# Antibody Fv variants against a Campylobacterales DUF3240 protein

A glutamate at the end of a helix marks this site on the DUF3240 domain-containing protein from Campylobacterales, and both CDR-H1 and CDR-H3 of the starting antibody reach it. All structures and binding outcomes here are computed predictions, with nothing measured at the bench.

Target sequence: MRLSGMDIYFEIANKDTLVDLLLEEGYDDFYFFPCKRYSAGAFLISAEEQVSARRDFGLFRLFLHETEAIVLSAAIKRELKDKTIKIFVNELKEL

Starting design: VH: QVQLVQSGAEVKKPGASVKVSCKASGYIFTRYVLNWMRQAPGQGLEWMGWIPQYEGEIKYADKFQGRVTFTLDTSISTAYMELSRLRSDDTAVYYCARMRISGFLFDYWGQGTLVTVSS VL: DVVMTQSPLSLPVTLGQPASISCRSSQSLSEYGADTFFHWYLQKPGQSPQLLIYKVSNRESGVPDRFSGSGSGTDFTLKISRVEAEDVGVYYCMQHNYFPFTFGQGTKLEIK

Backbone model:
Amino acid sequence: MRLSGMDIYFEIANKDTLVDLLLEEGYDDFYFFPCKRYSAGAFLISAEEQVSARRDFGLFRLFLHETEAIVLSAAIKRELKDKTIKIFVNELKEL
Amino acid sequence: QVQLVQSGAEVKKPGASVKVSCKASGYIFTRYVLNWMRQAPGQGLEWMGWIPQYEGEIKYADKFQGRVTFTLDTSISTAYMELSRLRSDDTAVYYCARMRISGFLFDYWGQGTLVTVSS
Amino acid sequence: DVVMTQSPLSLPVTLGQPASISCRSSQSLSEYGADTFFHWYLQKPGQSPQLLIYKVSNRESGVPDRFSGSGSGTDFTLKISRVEAEDVGVYYCMQHNYFPFTFGQGTKLEIK
């Protein structure tokens, strides 16, 4: 079973919901990186966001088995089904 | 407090079907995968498969493929296991269990449902 | 399927004495630098199974520290440093590294 890195990009308003889900599913060791998503389009809500074309996002990064990542990604997408979220998985080697 | 409450004991004839329910409370049902196990009298535990509460792959152990169906009713937080074409060696206590994804751990189990198959 | 083989299958123990249960997998469960999905469950008389030790050596919440797990690869061990009356039941090892998930045959621990 292979080790994977999992990157979860999410709107910052959903941070607490994601933390709660990760902890409930047994993931208590992950990294958080605050970030801005540069995008023009309909999801910009405030006048400030429309001018700057930026929205507050976060990135969670965690390391898990490939099969866990598949199951966890489905659980996250279900929990945040109506929200902007992107999930990426990459194969890793730990040295 | 997390609870998984299963339907009552059943007696069936060979060739019939049985549908066991598992009602969940005390947690957000749609966040977890449910697993089904069974234990024949005087025997060990046997994994039958799992059902995620979202659009995910239902897994059936090969031994039960074609005879077992897992379903959910999320509106009443209830999972179902249906086993068809029953044989006498399907006599067992059937368990549902909640799974934490990390490690695929079965952290809470239902009380079990005895299914007896006799002619 | 991964076959999990426990020994002994029956384990009579005097109160206060140590107990040790072995579990061997037909395939290595400790590869590629990831956590080993190997767990111990206890089924007390008349009850459903309960999680005891997860990922080889981690005690589930509420499990006394007289229980310890160890092992790697194909060989795993559960130890009880001093057996108490409440420890009676059937101990199962289980692997979740490969589908289908498989259990050992169980080890029945009894007080003699």
């Amino acid at each position: 079973m292979r080790l994977s890195g999992m990157d979860i990009y999410f709107e910052i308003a959903n941070k607490d919901t994601l933390v709660d889900l990760l902890l409930e599913e047994g993931y208590d060791d992950f990294y958080f990186f605050p970030c801005k998503r540069y995008s023009a389009g309909a999801f910009l809500i405030s006048a400030e966001e429309q001018v700057s074309a930026r929205r507050d996002f976060g990135l969670f990064r965690l390391f898990l088995h490939e099969t866990e990542a598949i199951v966890l990604s489905a659980a996250i997408k279900r929990e945040l089904k109506d929200k902007t979220i992107k999930i990426f998985v990459n194969e890793l080697k730990e040295l | 407090q997390v609870q998984l409450v299963q339907s009552g004991a059943e007696v069936k004839k060979p060739g019939a079907s049985v549908k066991v329910s598992c009602k969940a409370s005390g947690y957000i049902f749609t966040r977890y995968v449910l697993n089904w196990m069974r234990q024949a009298p005087g025997q060990g535990l046997e994994w039958m498969g799992w059902i995620p509460q979202y659009e995910g792959e239902i897994k059936y152990a090969d031994k039960f493929q074609g005879r077992v169906t897992f379903t959910l009713d999320t509106s009443i937080s209830t999972a179902y296991m249906e086993l068809s074409r029953l044989r006498s060696d399907d006599t067992a206590v059937y368990y549902c269990a909640r799974m934490r994804i990390s490690g695929f751990l079965f952290d809470y189990w239902g009380q079990g449902t005895l299914v007896t198959v006799s002619s | 399927d991964v076959v999990m083989t426990q020994s002994p299958l029956s384990l009579p123990v005097t109160l206060g004495q140590p107990a040790s249960i072995s579990c061997r997998s037909s395939q290595s469960l400790s590869e590629y630098g990831a956590d080993t999905f190997f767990h111990w469950y206890l089924q007390k008389p008349g009850q459903s199974p309960q999680l005891l030790i997860y990922k080889v050596s981690n005690r589930e919440s509420g499990v006394p520290d007289r229980f310890s797990g160890s092992g790697s690869g194909t060989d795993f061990t559960l130890k009880i440093s001093r057996v108490e009356a409440e420890d009676v039941g059937v101990y199962y090892c289980m692997q979740h590294n490969y589908f289908p998930f498989t259990f050992g045959q169980g080890t029945k621990l009894e007080i003699k």

Numbering is sequential along each chain and follows no antibody scheme. Binder residues are marked VH or VL. Each mutant is made from and compared with the parent sequence, the best design up to that point.

## CDR-L3 and the contacts around target Glu25

VL p.Asn97Asp changes a CDR-L3 residue that grazes target Met1. This substitution is expected to leave the complex about as stable as before. VL Asp97 has no steady partner, and although VL Tyr32 gains packing against target His65, hydrogen bonds from VH Ser102 and VL Asp35 are lost. The position appears peripheral.

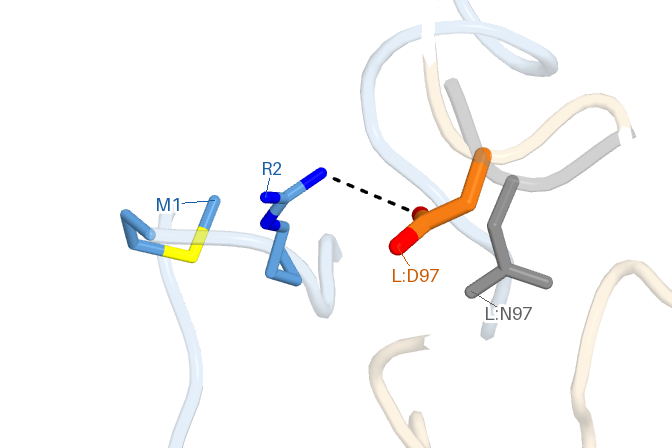
VL p.Asn97Asp near target Met1 and Arg2, with the old side chain gray, the new one orange and target residues blue. These views use one predicted model apiece and draw its polar contacts as dashes; the text counts only contacts that most of the models share.

VH p.Ser102Arg replaces a CDR-H3 serine that pairs backbones with target Glu25 and both packs and hydrogen-bonds with target Gly26 and Tyr27. For predicted binding, it is strongly detrimental. The antibody can no longer be placed reliably, probably because arginine is too bulky for such a close approach.

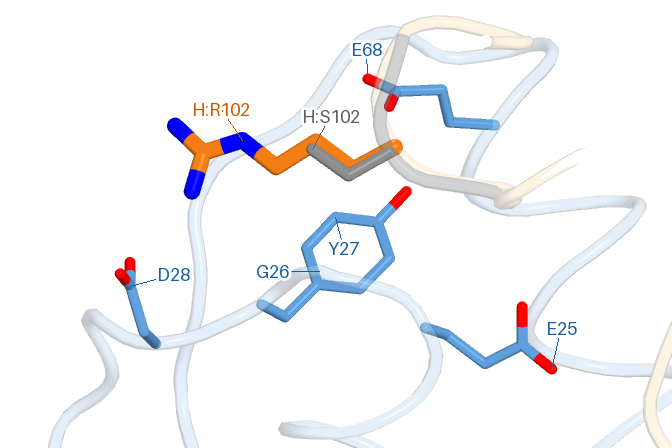
VH p.Ser102Arg beside target Glu25, Gly26 and Tyr27.

VH p.Tyr32Asn removes a CDR-H1 ring that hydrogen-bonds to target Glu24 and rests against target Glu25. Benchmarked against the parent sequence, this mutant ranks about equally for predicted binding. The asparagine only brushes target Glu25, which suggests that the tyrosine's contacts add little.

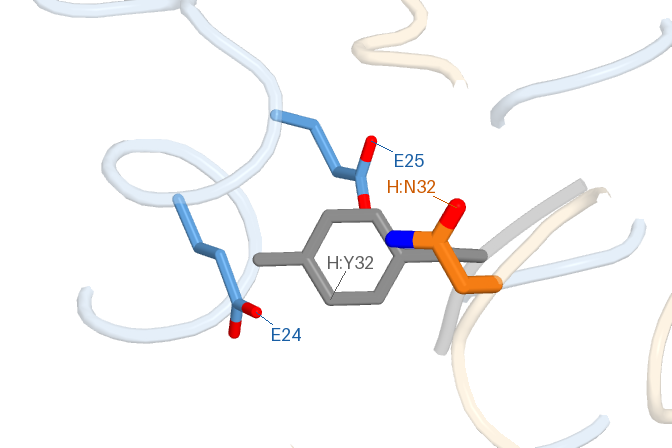
VH p.Tyr32Asn facing target Glu24 and Glu25.

## CDR-H3 and CDR-H2 against the target helices

VH p.Thr30Gln + p.Trp50Asn + p.Gln53Tyr + p.Arg100His spans the heavy-chain loops. In the parent, VH Thr30 and Gln53 skim target Arg78, VH Trp50 covers target Val71, and VH Arg100 leans on target Glu25. With this set included, the binder is predicted to fall far below the parent sequence. No dependable binding mode emerges, and the loss cannot be assigned to one substitution.

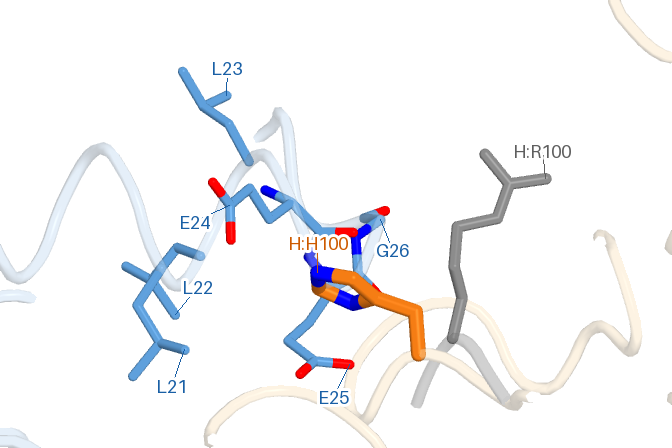
VH p.Arg100His near target Glu24, Glu25 and Gly26, with the mutant overlaid on the parent's pose.

VH p.Arg100Asn alters only that arginine lying against target Glu25. It is expected to weaken the complex greatly. The docking becomes uncertain, possibly because the long, positive side chain is needed to complement this acidic patch or to support CDR-H3.

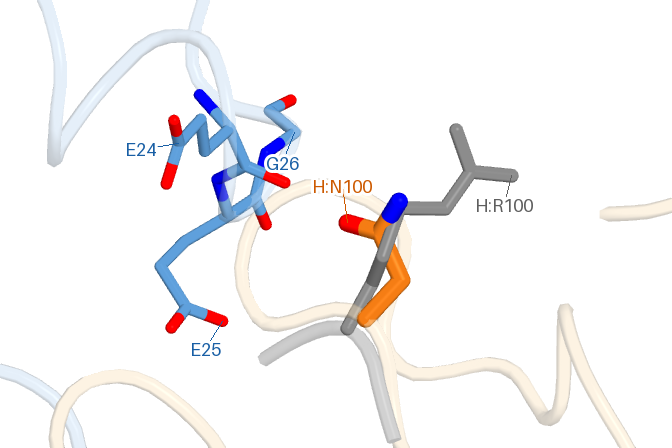
VH p.Arg100Asn near target Glu24, Glu25 and Gly26, overlaid on the parent's pose.

VH p.Tyr32Ala + p.Val33Gly + p.Arg100Leu + p.Ser102Gly shortens side chains that meet target Glu24 through Tyr27 or, for VH Val33, lightly touch target Val71. For modelled binding, the combination is highly detrimental. It yields no trustworthy complex. Lost packing, lost charge and the flexibility of glycine could all contribute.

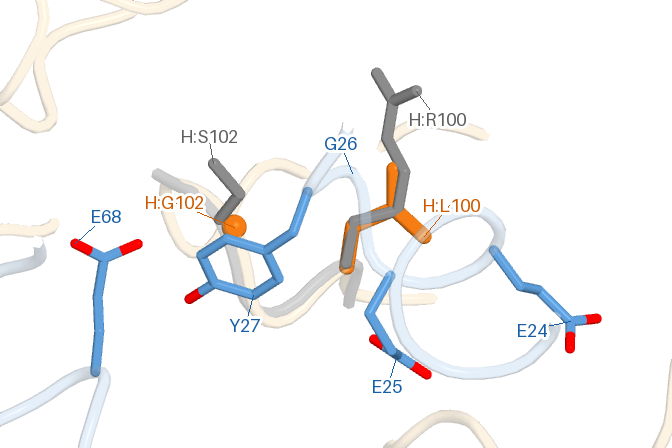
VH p.Arg100Leu + p.Ser102Gly beside target Glu24 through Tyr27 and Glu68.

VH p.Arg100Lys + p.Ile101Leu + p.Ser102Thr + VL p.Asn97Val combines conservative CDR-H3 changes with one near target Met1. VH Ile101, whose neighbors both contact target Glu25, nestles among target Glu25, Tyr27, Glu68, Val71 and Leu72. Against the parent sequence, this mutant ranks far lower for predicted binding. Its placement is unresolved, hinting that the loop needs exact shapes as well as similar chemistry, though no substitution is isolated.

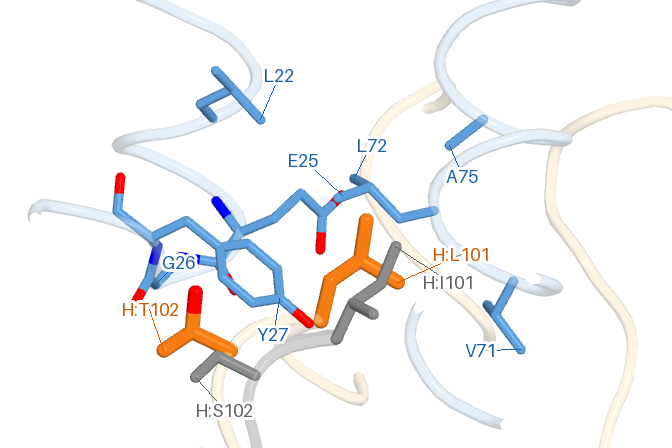
VH p.Ile101Leu + p.Ser102Thr near target Glu25, Tyr27, Val71 and Leu72, overlaid on the parent's pose.

VH p.Phe104Trp enlarges a CDR-H3 ring seated on target Thr67, Glu68 and Val71. As long as it is included, the binder is expected to underperform the parent sequence by a wide margin. No reliable arrangement is found, and the indole may be too large for this helical surface.

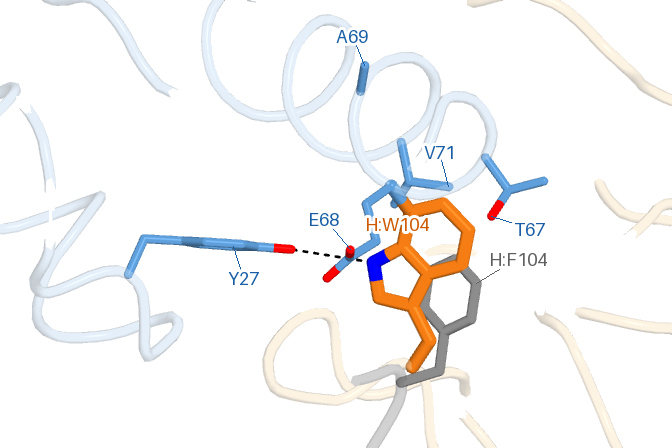
VH p.Phe104Trp against target Thr67, Glu68 and Val71.

VH p.Tyr54Ile replaces a CDR-H2 tyrosine that hydrogen-bonds to the backbone of target Val71 and lies across target Ala74, Ala75 and Arg78. The substitution is expected to destabilize the complex severely. The mutant has no well-defined position on the target, perhaps because a branched side chain cannot cover the helix as a flat ring does.

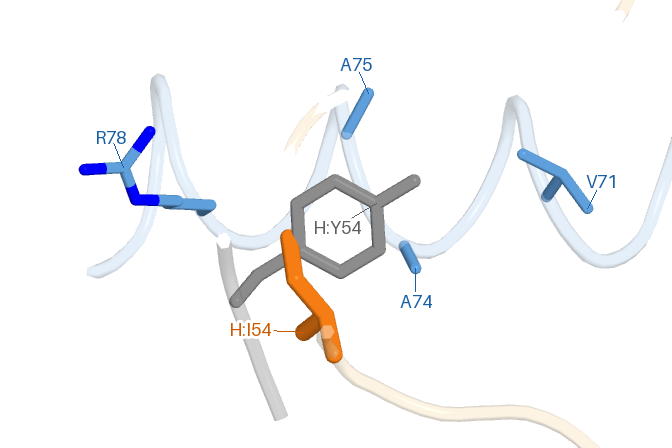
VH p.Tyr54Ile beside target Val71, Ala74, Ala75 and Arg78.

VH p.Phe104Tyr adds a hydroxyl to the ring contacting target Thr67, Glu68 and Val71. For predicted binding, it is very detrimental, and the docking is again unreliable. Together with the tryptophan result, this suggests little tolerance for extra bulk or polarity here.

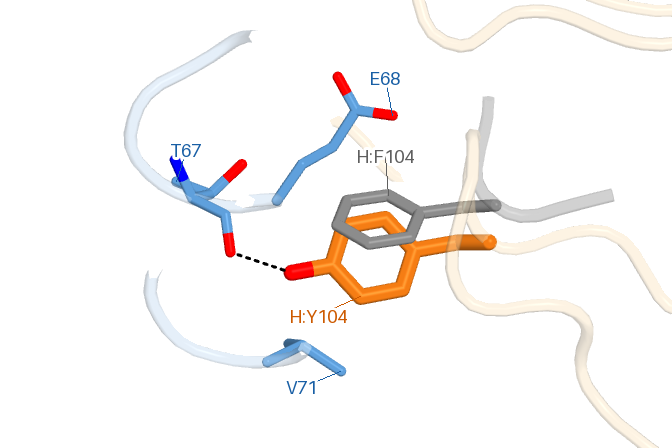
VH p.Phe104Tyr against target Thr67, Glu68 and Val71.

## CDR-H1 and the acidic helix

VH p.Tyr32His puts a different ring in place of the tyrosine touching target Glu24 and Glu25. Benchmarked against the parent sequence, the mutant ranks far higher for predicted binding and becomes the new parent. The histidine packs against and hydrogen-bonds to both glutamates. VH Arg98 gains a salt bridge to target Glu24, while VH Ile101 loses its backbone pairing with target Glu25. Imidazole probably positions its polar groups for these carboxylates better than tyrosine or asparagine can.

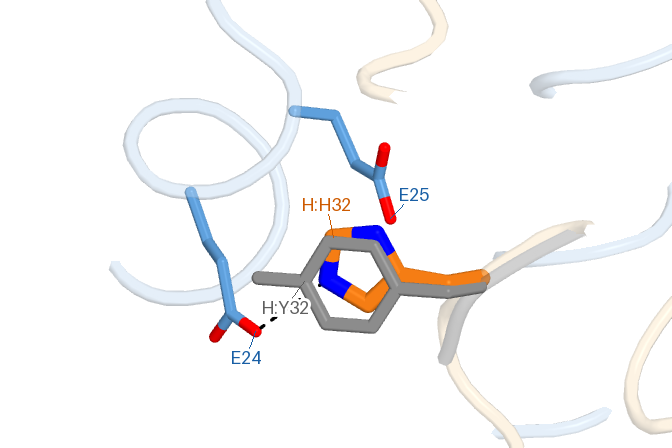
VH p.Tyr32His facing target Glu24 and Glu25.

## The light-chain edge and CDR-H2

VL p.His96Ala trims a CDR-L3 residue in marginal contact with target Met1. With it included, the binder is predicted to outbind the parent sequence, so it is carried forward. The alanine makes no lasting target contact, and VH Gly103 loses its hydrogen bond to target Glu68. The contacts do not explain the gain.

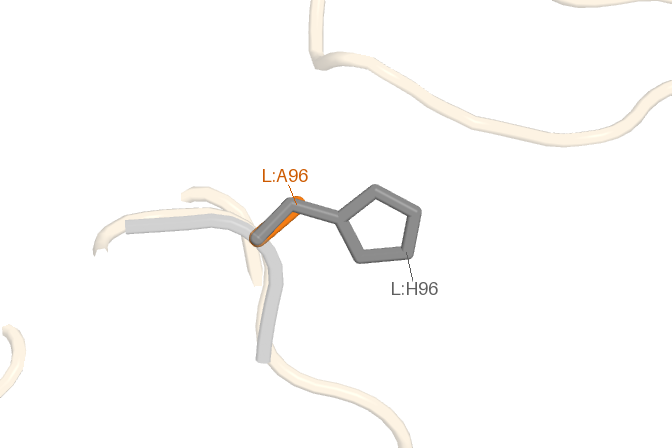
VL p.His96Ala, with no target residue close enough to draw.

VH p.Gln53Gly removes a CDR-H2 side chain that has no steady target partner in the current parent. It is expected to leave the complex essentially unchanged and is not kept. Glycine makes no steady contact either, so the side chain seems dispensable.

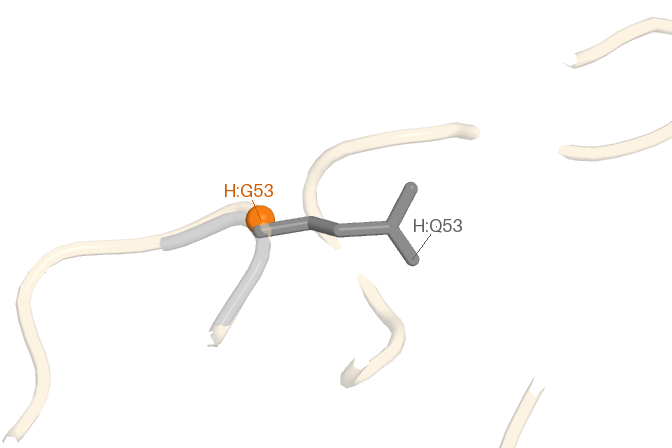
VH p.Gln53Gly, with no target residue near enough to show.

VL p.Glu31Gln neutralizes a CDR-L1 residue that just reaches target Arg2. For predicted binding, it is roughly neutral, and the parent sequence stays. The faint contact disappears, suggesting that this charge pairing matters little.

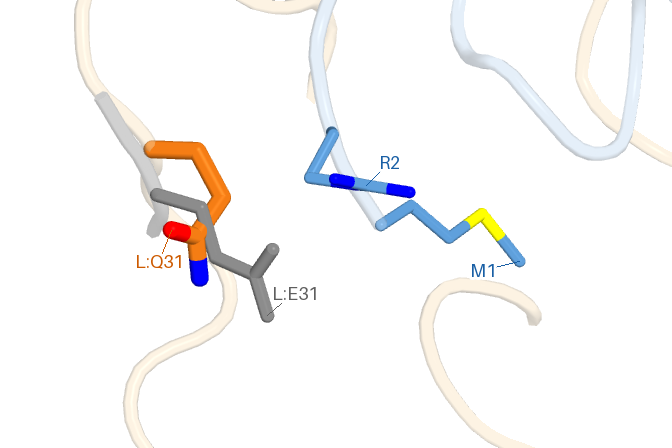
VL p.Glu31Gln near target Met1 and Arg2.

VH p.Gln53Gly + p.Tyr54Phe + VL p.Tyr32Asp + p.Phe37Leu alters CDR-H2 and CDR-L1. VH Gln53 has no steady partner, while VH Tyr54 lies along the target helix from Val71 to Arg78. VL Tyr32 grazes target Leu3, and VL Phe37 rests on target His65 and Glu68. Compared with the parent sequence, the mutant ranks higher for predicted binding, and the whole set is carried forward.

VH Phe54 gives up the hydrogen bond but packs against target Val71, Ala74, Ala75 and Arg78. Given the isoleucine result, the ring probably matters more than the hydroxyl. VH Gly53 brushes target Arg78, VL Asp32 skims target Leu3, and VL Leu37 keeps only target His65. VH Gly103 regains its bond to target Glu68. No single substitution can take the credit.

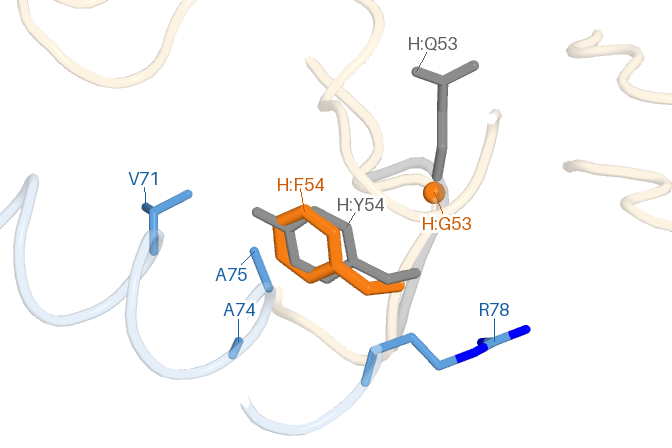
VH p.Gln53Gly + p.Tyr54Phe beside target Val71, Ala74, Ala75 and Arg78.

VH p.Thr30Val + p.Arg98Leu + VL p.Asp32Lys + p.Asp35Thr changes charges on both chains. VH Thr30 sits against target Arg78, VH Arg98 forms a salt bridge with target Glu24, VL Asp32 grazes target Leu3, and VL Asp35 makes a backbone hydrogen bond to target His65. With this set included, the binder is predicted to trail the parent sequence badly, and the set is dropped.

VH Val30 and VL Thr35 preserve their contacts, the latter adding packing against target His65, while VL Lys32 has no steady partner. The salt bridge disappears, VH His32 releases target Glu25, and VH Arg31 stops packing against target Glu79. A looser hold on the acidic helix is a plausible cause, although no mutant isolates it.

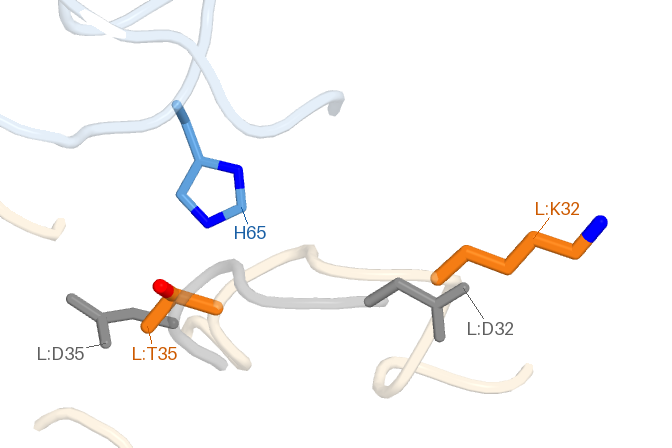
VL p.Asp32Lys + p.Asp35Thr near target His65.

## The whole interface

The best design carries VH p.Tyr32His + p.Gln53Gly + p.Tyr54Phe and VL p.Tyr32Asp + p.Phe37Leu + p.His96Ala. It ranks far above the start for predicted binding, and its interface is modelled with confidence.

Final design: VH: QVQLVQSGAEVKKPGASVKVSCKASGYIFTRHVLNWMRQAPGQGLEWMGWIPGFEGEIKYADKFQGRVTFTLDTSISTAYMELSRLRSDDTAVYYCARMRISGFLFDYWGQGTLVTVSS VL: DVVMTQSPLSLPVTLGQPASISCRSSQSLSEDGADTLFHWYLQKPGQSPQLLIYKVSNRESGVPDRFSGSGSGTDFTLKISRVEAEDVGVYYCMQANYFPFTFGQGTKLEIK

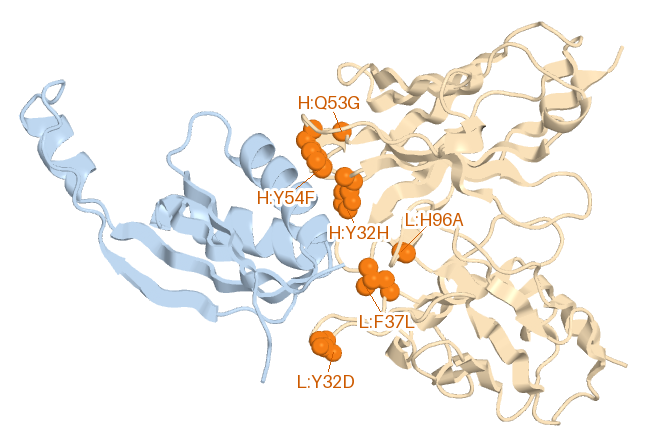
The final complex, with the target pale blue, the binder pale orange and side chains that differ from the start as orange spheres.

At target Glu24 and Glu25, the predictions favor hydrogen-bond donors and positive charge: histidine at VH 32 and arginine at VH 100, alongside the salt-bridging VH Arg31 and Arg98. Along the target helix from Thr67 to Arg78, they favor closely fitted hydrophobic groups, with phenylalanine at VH 104 and an aromatic ring at VH 54. VH Ile101 and Trp50 also pack there, though neither is tested alone. The target's Gly26 and Tyr27 loop appears to suit a small serine at VH 102.

The light-chain edge, which holds target His65, seems more tolerant of change and favors alanine over histidine at VL 96. The predictions argue against bulk at VH 102, a larger or more polar ring at VH 104, losing the ring at VH 54, and replacing the arginines that face the acidic helix.